Designing a minibinder against a Burkholderiales phage tail protein

The target, a phage tail protein from Burkholderiales (possibly one domain of it): MTFVKRRIDVTINLAEGEFGDDLGAAVTLQGYRVQAAVIAYNGDAQSQLQLRIFGLSQDMINKLTVIGPVLTERRNNRILVAAGDVGESALTVVYEGTIAQAWADYNQAPEVAFNVVALAAAFEAVRPTNARSYRGAVQAESVAADIARAMGVAFQNNGVSVTLSNPYFPGTAFEQLKSCARAGRFNFSVDRGVLAIWPYAGARASEPILIEAGRNLVGYPTFTGGGVEFSLLYTPQLGLGDLVQVISVVEAAHGEWIVVSLVHQLESEVPGGGWISRILCQRSING

The starting design, a 91-residue minibinder: MELDEIKEGYFKTDSRSQMIVYFIQIFEYFSKKVKENPGDFEEILEDFERQYKKLKKEFKKRYPDFESSLEFLESMYRYHKKKLKKIKKEQ

The site lay mostly on the target's strands and adjoining loops. It offered a nonpolar patch (L80, A82, L91 and V93), charged side chains such as R7, R78 and E96, and a group of smaller residues including T11, N13 and A26. At the start, binder helix 2 covered the nonpolar patch and formed salt bridges to the target's R7 and E96, while helix 4 rested against the smaller residues.

Every structure and effect on binding described here was computed, not measured. Each mutant was made from the current lead, the best design up to that point, and compared with it.

Mutant 1. S75D, in binder helix 4, was predicted to strengthen binding greatly. Serine had only grazed the target's A25, whereas aspartate packed against it and formed a hydrogen bond to the target's N13. A carboxylate reaches farther than a hydroxyl and is a good acceptor for an asparagine amide, which may explain the gain. Elsewhere, binder D65 came to rest against the target's R149. This mutant became the current lead.

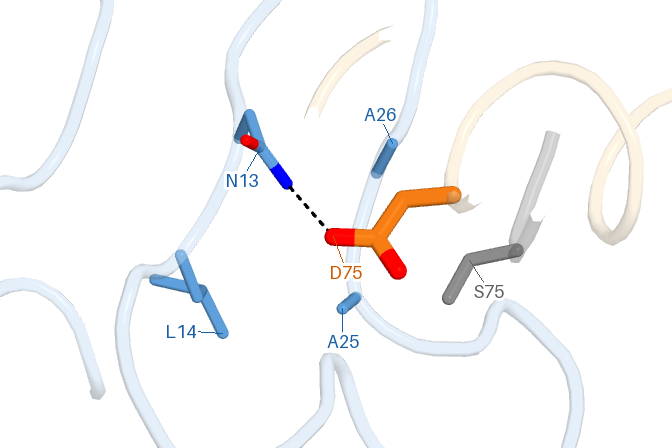
S75D, with the old side chain in gray, the new one in orange, and target residues N13, L14, A25 and A26 in blue. In every panel, a dashed line is a polar contact in that particular model; the text counts only contacts that most of the models share.

Mutant 2. M1P, at the binder's N-terminus, underperformed badly in silico and was discarded. Methionine had lain against the target's A90, while proline made only glancing contact with its E88 and S89. Binder Y22 took over the A90 contact, but binder D65 and D75 lost their packing on the target's R149 and A25, respectively. These indirect losses may have mattered more than the methionine itself.

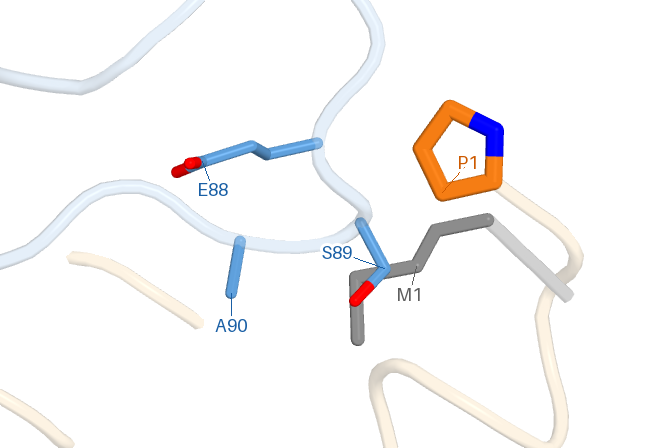
M1P beside target residues E88, S89 and A90.

Mutant 3. V21I in helix 2 and F72M in helix 4 were together strongly disfavored by the calculation. Valine had nestled among the target's L80, A82, L91 and V93, and isoleucine kept only L80. Phenylalanine had covered the target's T11, N13 and L80, whereas methionine merely brushed its R78. The binder shifted, and its Q25 and D65 came away from the target's L91 and R149. Extra bulk in a snug site, the loss of a flat ring, or both could have been responsible. Neither change was kept.

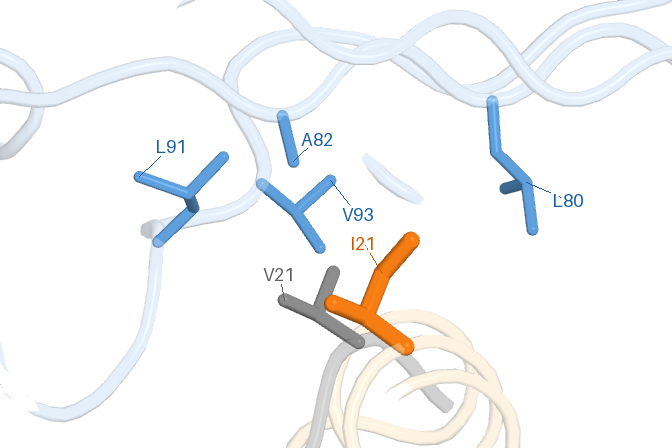
V21I among target residues L80, A82, L91 and V93.

Mutant 4. Q25R and E28P, both in helix 2, were predicted to weaken binding sharply and were dropped. In the current lead, Q25 packed against the target's L91 and hydrogen-bonded to its backbone. E28, although near the target's like-charged D9, formed a salt bridge with its R7 and a hydrogen bond with its Q30. The mutant could not be placed reliably on the target, so its contacts were unknown. Proline removes the charge and tends to break helices, a plausible cause, but the arginine may also have contributed.

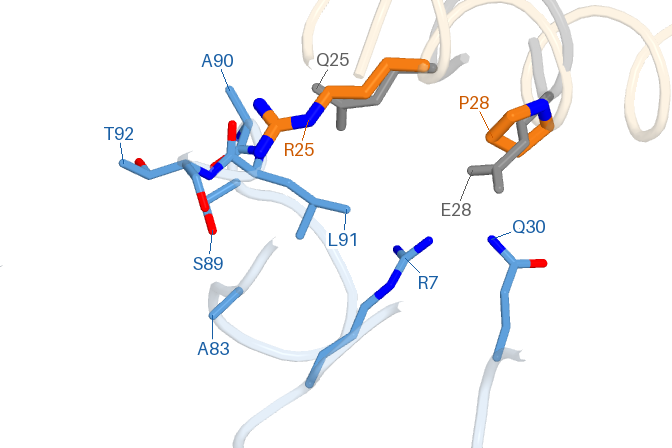
Q25R and E28P, laid onto the earlier design's pose, with target residues including R7, Q30 and L91.

Mutant 5. With S17P in helix 2 and S68E in helix 4, the design outperformed the current lead in silico. Proline gave up serine's hydrogen bonds to the target's E96 and R192 backbone, but kept the packing on its V93 and E96 and added packing on R192. At binder position 68, a hydrogen bond to the target's R78 gave way to faint contacts with its N76, R78, F123 and R127. Binder I24 and Q25 also lost their hold on the target's T11 and L91. Proline can suit the beginning of a helix, and its nonpolar ring may have fitted this surface better, though this mutant alone could not separate the two changes. Both were carried forward.

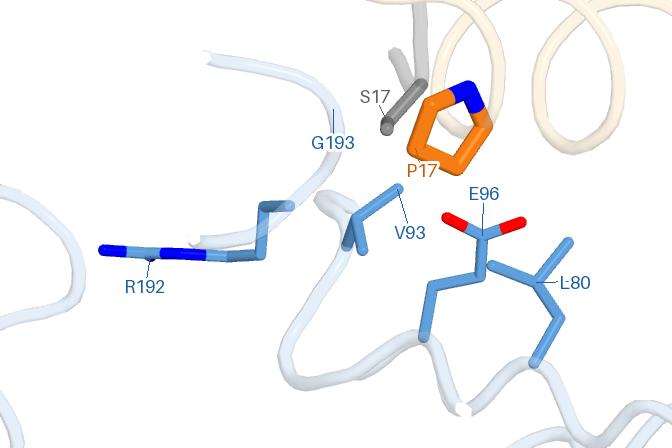
S17P with target residues L80, V93, E96, R192 and G193.

Mutant 6. E68Y left predicted binding essentially unchanged. Tyrosine packed against the target's F123, which glutamate had only skimmed. Pairing two aromatic rings brought no evident net benefit here, and E68 stayed.

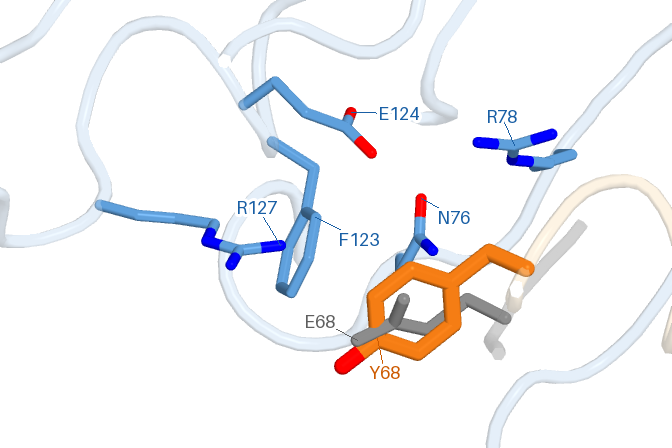
E68Y near target residues N76, R78, F123, E124 and R127.

Mutant 7. M1D at the N-terminus, combined with S69A in helix 4, was level with the current lead by the score and was not adopted. Methionine's packing on the target's S89 and A90 disappeared, as did serine's light touch on its R78, and neither new residue found a lasting partner. The methionine contacts therefore seemed dispensable, making their loss an unlikely explanation for the M1P result.

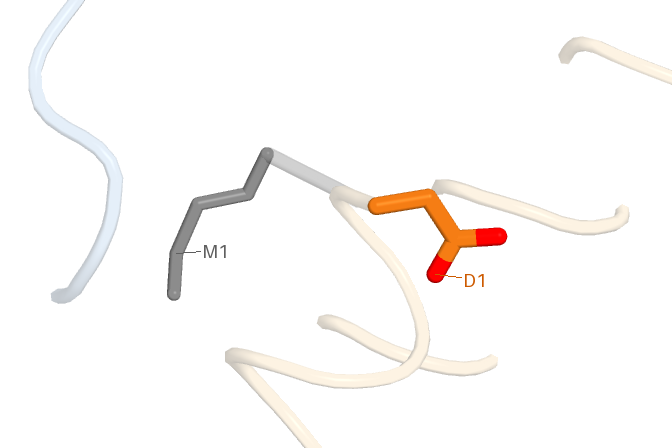
M1D, with the old binder laid onto the new pose and no target residue close enough to be drawn.

Mutant 8. Q18D, in helix 2, was far inferior by the score. Glutamine had hydrogen-bonded to the backbone of the target's L91 and V93 and packed against V93, which aspartate scarcely reached. Binder M1 and V21 also lost their packing on the target's A90 and L80, respectively. Aspartate is shorter and lacks glutamine's hydrogen-bond donor, so it probably could not satisfy that stretch of backbone. Q18 was retained.

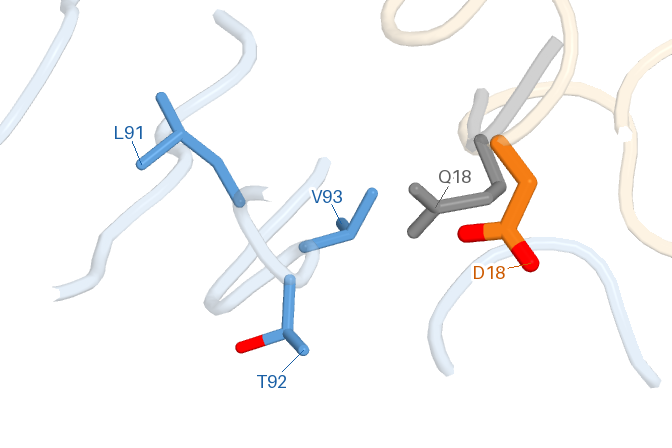
Q18D alongside target residues L91, T92 and V93.

Mutant 9. H80F, in helix 4, was favored by the calculation and became part of the current lead. Histidine and phenylalanine both made only marginal contact with the target's T28, so the contacts did not explain the gain. The less polar ring might have steadied the binder's own packing.

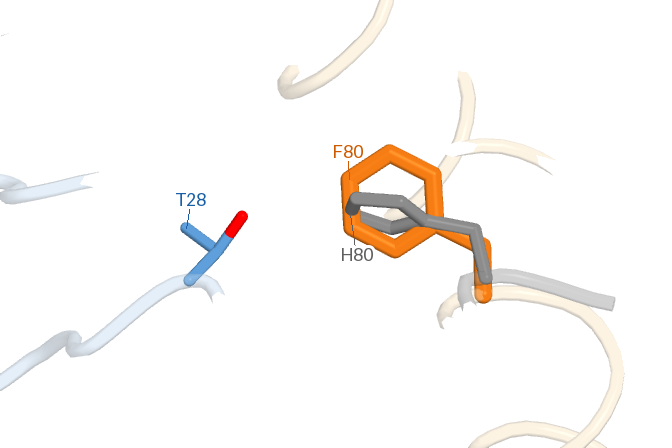
H80F near target residue T28.

Mutant 10. E68S, restoring the original residue, made no appreciable difference in silico. Glutamate, which in the current lead now formed a salt bridge with the target's R127, gave way to a serine that hydrogen-bonded to the target's N76 and, through its own backbone, to the target's R78. One polar arrangement apparently served as well as the other, suggesting that S17P had supplied the gain in mutant 5. E68 remained.

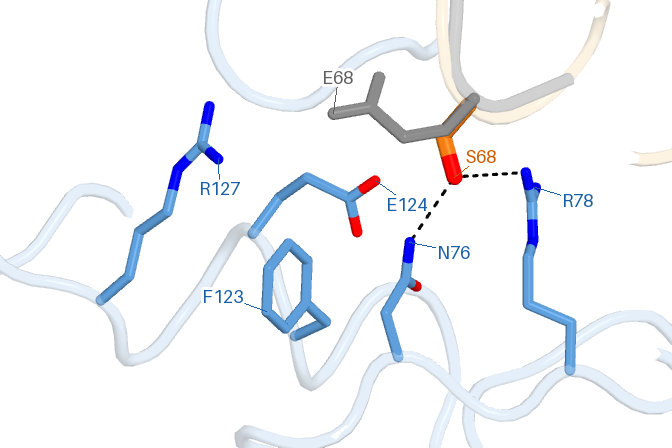
E68S with target residues N76, R78, F123, E124 and R127.

Mutant 11. Y79R, in helix 4, was predicted to weaken binding severely and was rejected. Tyrosine had stretched across the target's L23, A26, V27 and T28 and hydrogen-bonded to the T28 backbone. Arginine engaged only L23, by packing and a hydrogen bond to its backbone. Binder D75 lost its contacts with the target's N13 and A25, and binder F72 traded the target's R78 for A26. A new hydrogen bond from binder S15 to the target's R192 backbone did not compensate. The broad ring had probably helped to seat helix 4 in a way that a flexible, charged chain could not.

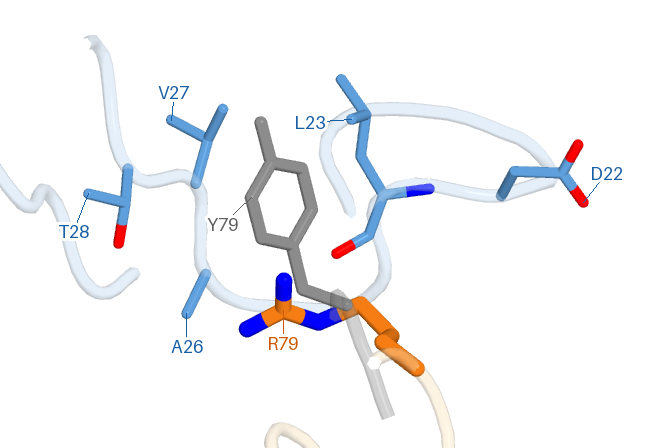
Y79R beside target residues D22, L23, A26, V27 and T28.

Mutant 12. F66Y, in a binder loop, was neither favored nor disfavored by the calculation. Phenylalanine had rested on the target's G152 and V153, and tyrosine kept only G152. The added hydroxyl gained no hydrogen bond to the target, and F66 was kept.

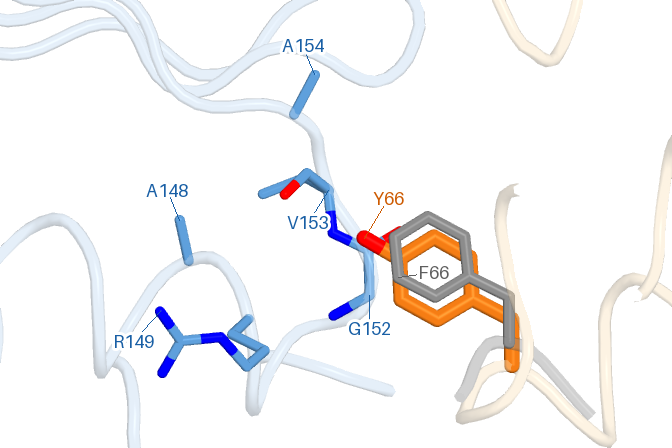
F66Y with target residues A148, R149, G152, V153 and A154.

Mutant 13. F66L performed about as well as the current lead in silico and did not replace it. Leucine likewise held on to the target's G152 but not V153, so neither an aromatic ring nor the V153 contact seemed necessary.

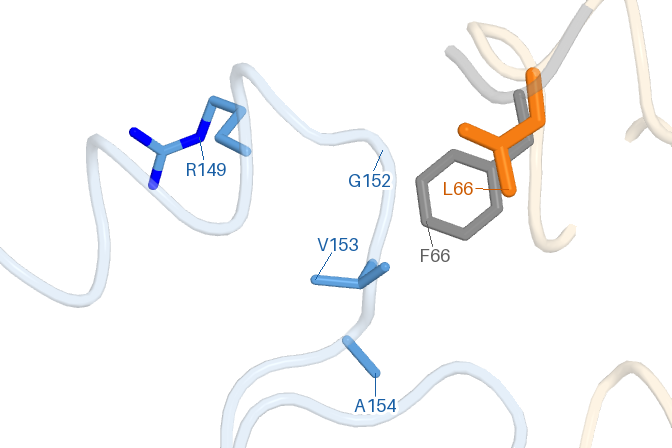
F66L near target residues R149, G152, V153 and A154.

Mutant 14. P17L, in helix 2, was comparable to the current lead by the score. Leucine packed against the target's V93, E96 and R192, just as proline had. Binder R16 exchanged its salt bridge with the target's E96 for a hydrogen bond to the G193 backbone, while binder F66 and E68 gained contacts with the target's A154 and N76. Nonpolar packing, more than proline's rigidity, thus appeared to be what position 17 needed. P17 stayed.

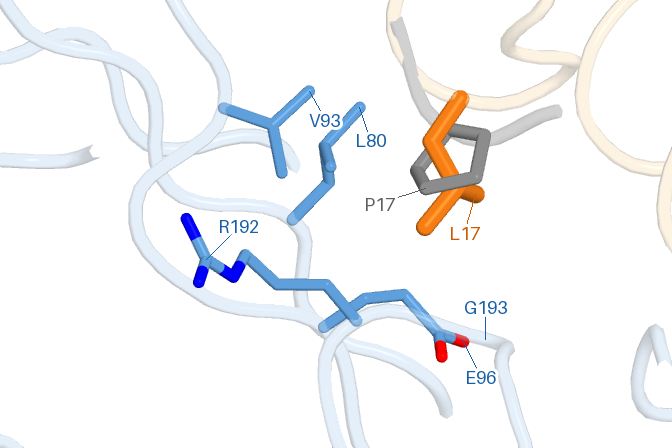
P17L among target residues L80, V93, E96, R192 and G193.

Mutant 15. D65T, in a binder loop, had little effect on predicted binding and was not kept. Aspartate no longer had a stable target contact in the current lead, and threonine made none either. Binder I24 lost its packing on the target's T28 at no apparent cost.

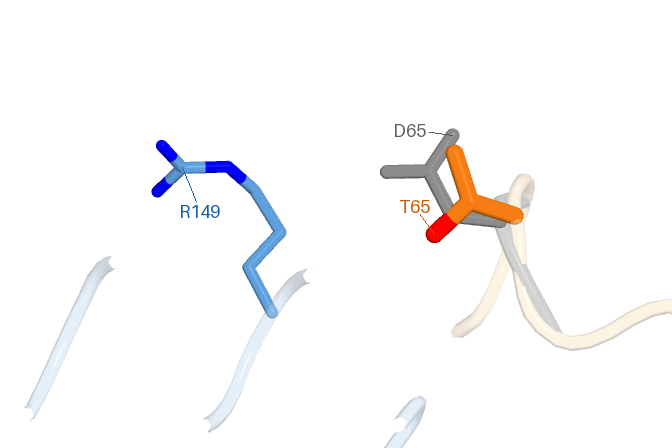
D65T near target residue R149.

The best design overall was mutant 9, which carried S17P, S68E, S75D and H80F and was predicted to bind far better than the starting design.

Its sequence: MELDEIKEGYFKTDSRPQMIVYFIQIFEYFSKKVKENPGDFEEILEDFERQYKKLKKEFKKRYPDFEESLEFLEDMYRYFKKKLKKIKKEQ

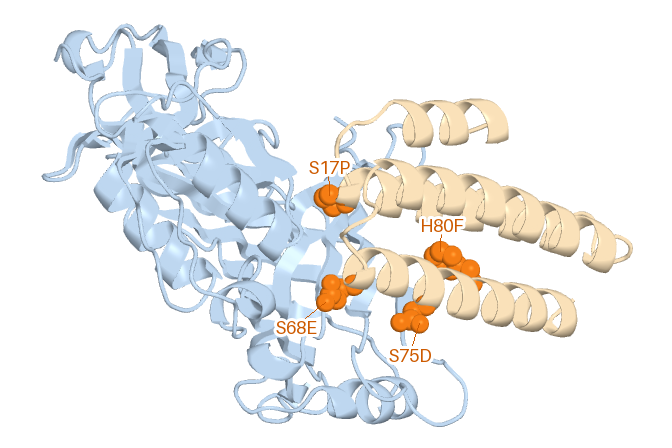
The whole final complex, with the target in pale blue, the binder in pale orange, and the side chains that differ from the start as orange spheres.

For this target, the predictions favored a binder resting on two helices. On helix 2, they favored a nonpolar residue (proline or leucine) at position 17 and a glutamine at 18 to hydrogen-bond to the target's L91 and V93 backbone. V21 on the nonpolar patch, Q25 against the target's L91 and E28 opposite its R7 also looked worth preserving, although each was changed only as part of a pair. On helix 4, the calculation preferred aspartate at 75 facing the target's N13, tyrosine at 79 across its L23 and A26 to T28, and phenylalanine at 80 for reasons that remained unclear. Binder F72 made broad contact but was also changed only in a pair.

Binder positions 65, 66, 68 and 69 tolerated the substitutions tried. The predictions argued against proline at position 1, a short acid at 18, arginine at 79, and the combinations V21I with F72M and Q25R with E28P.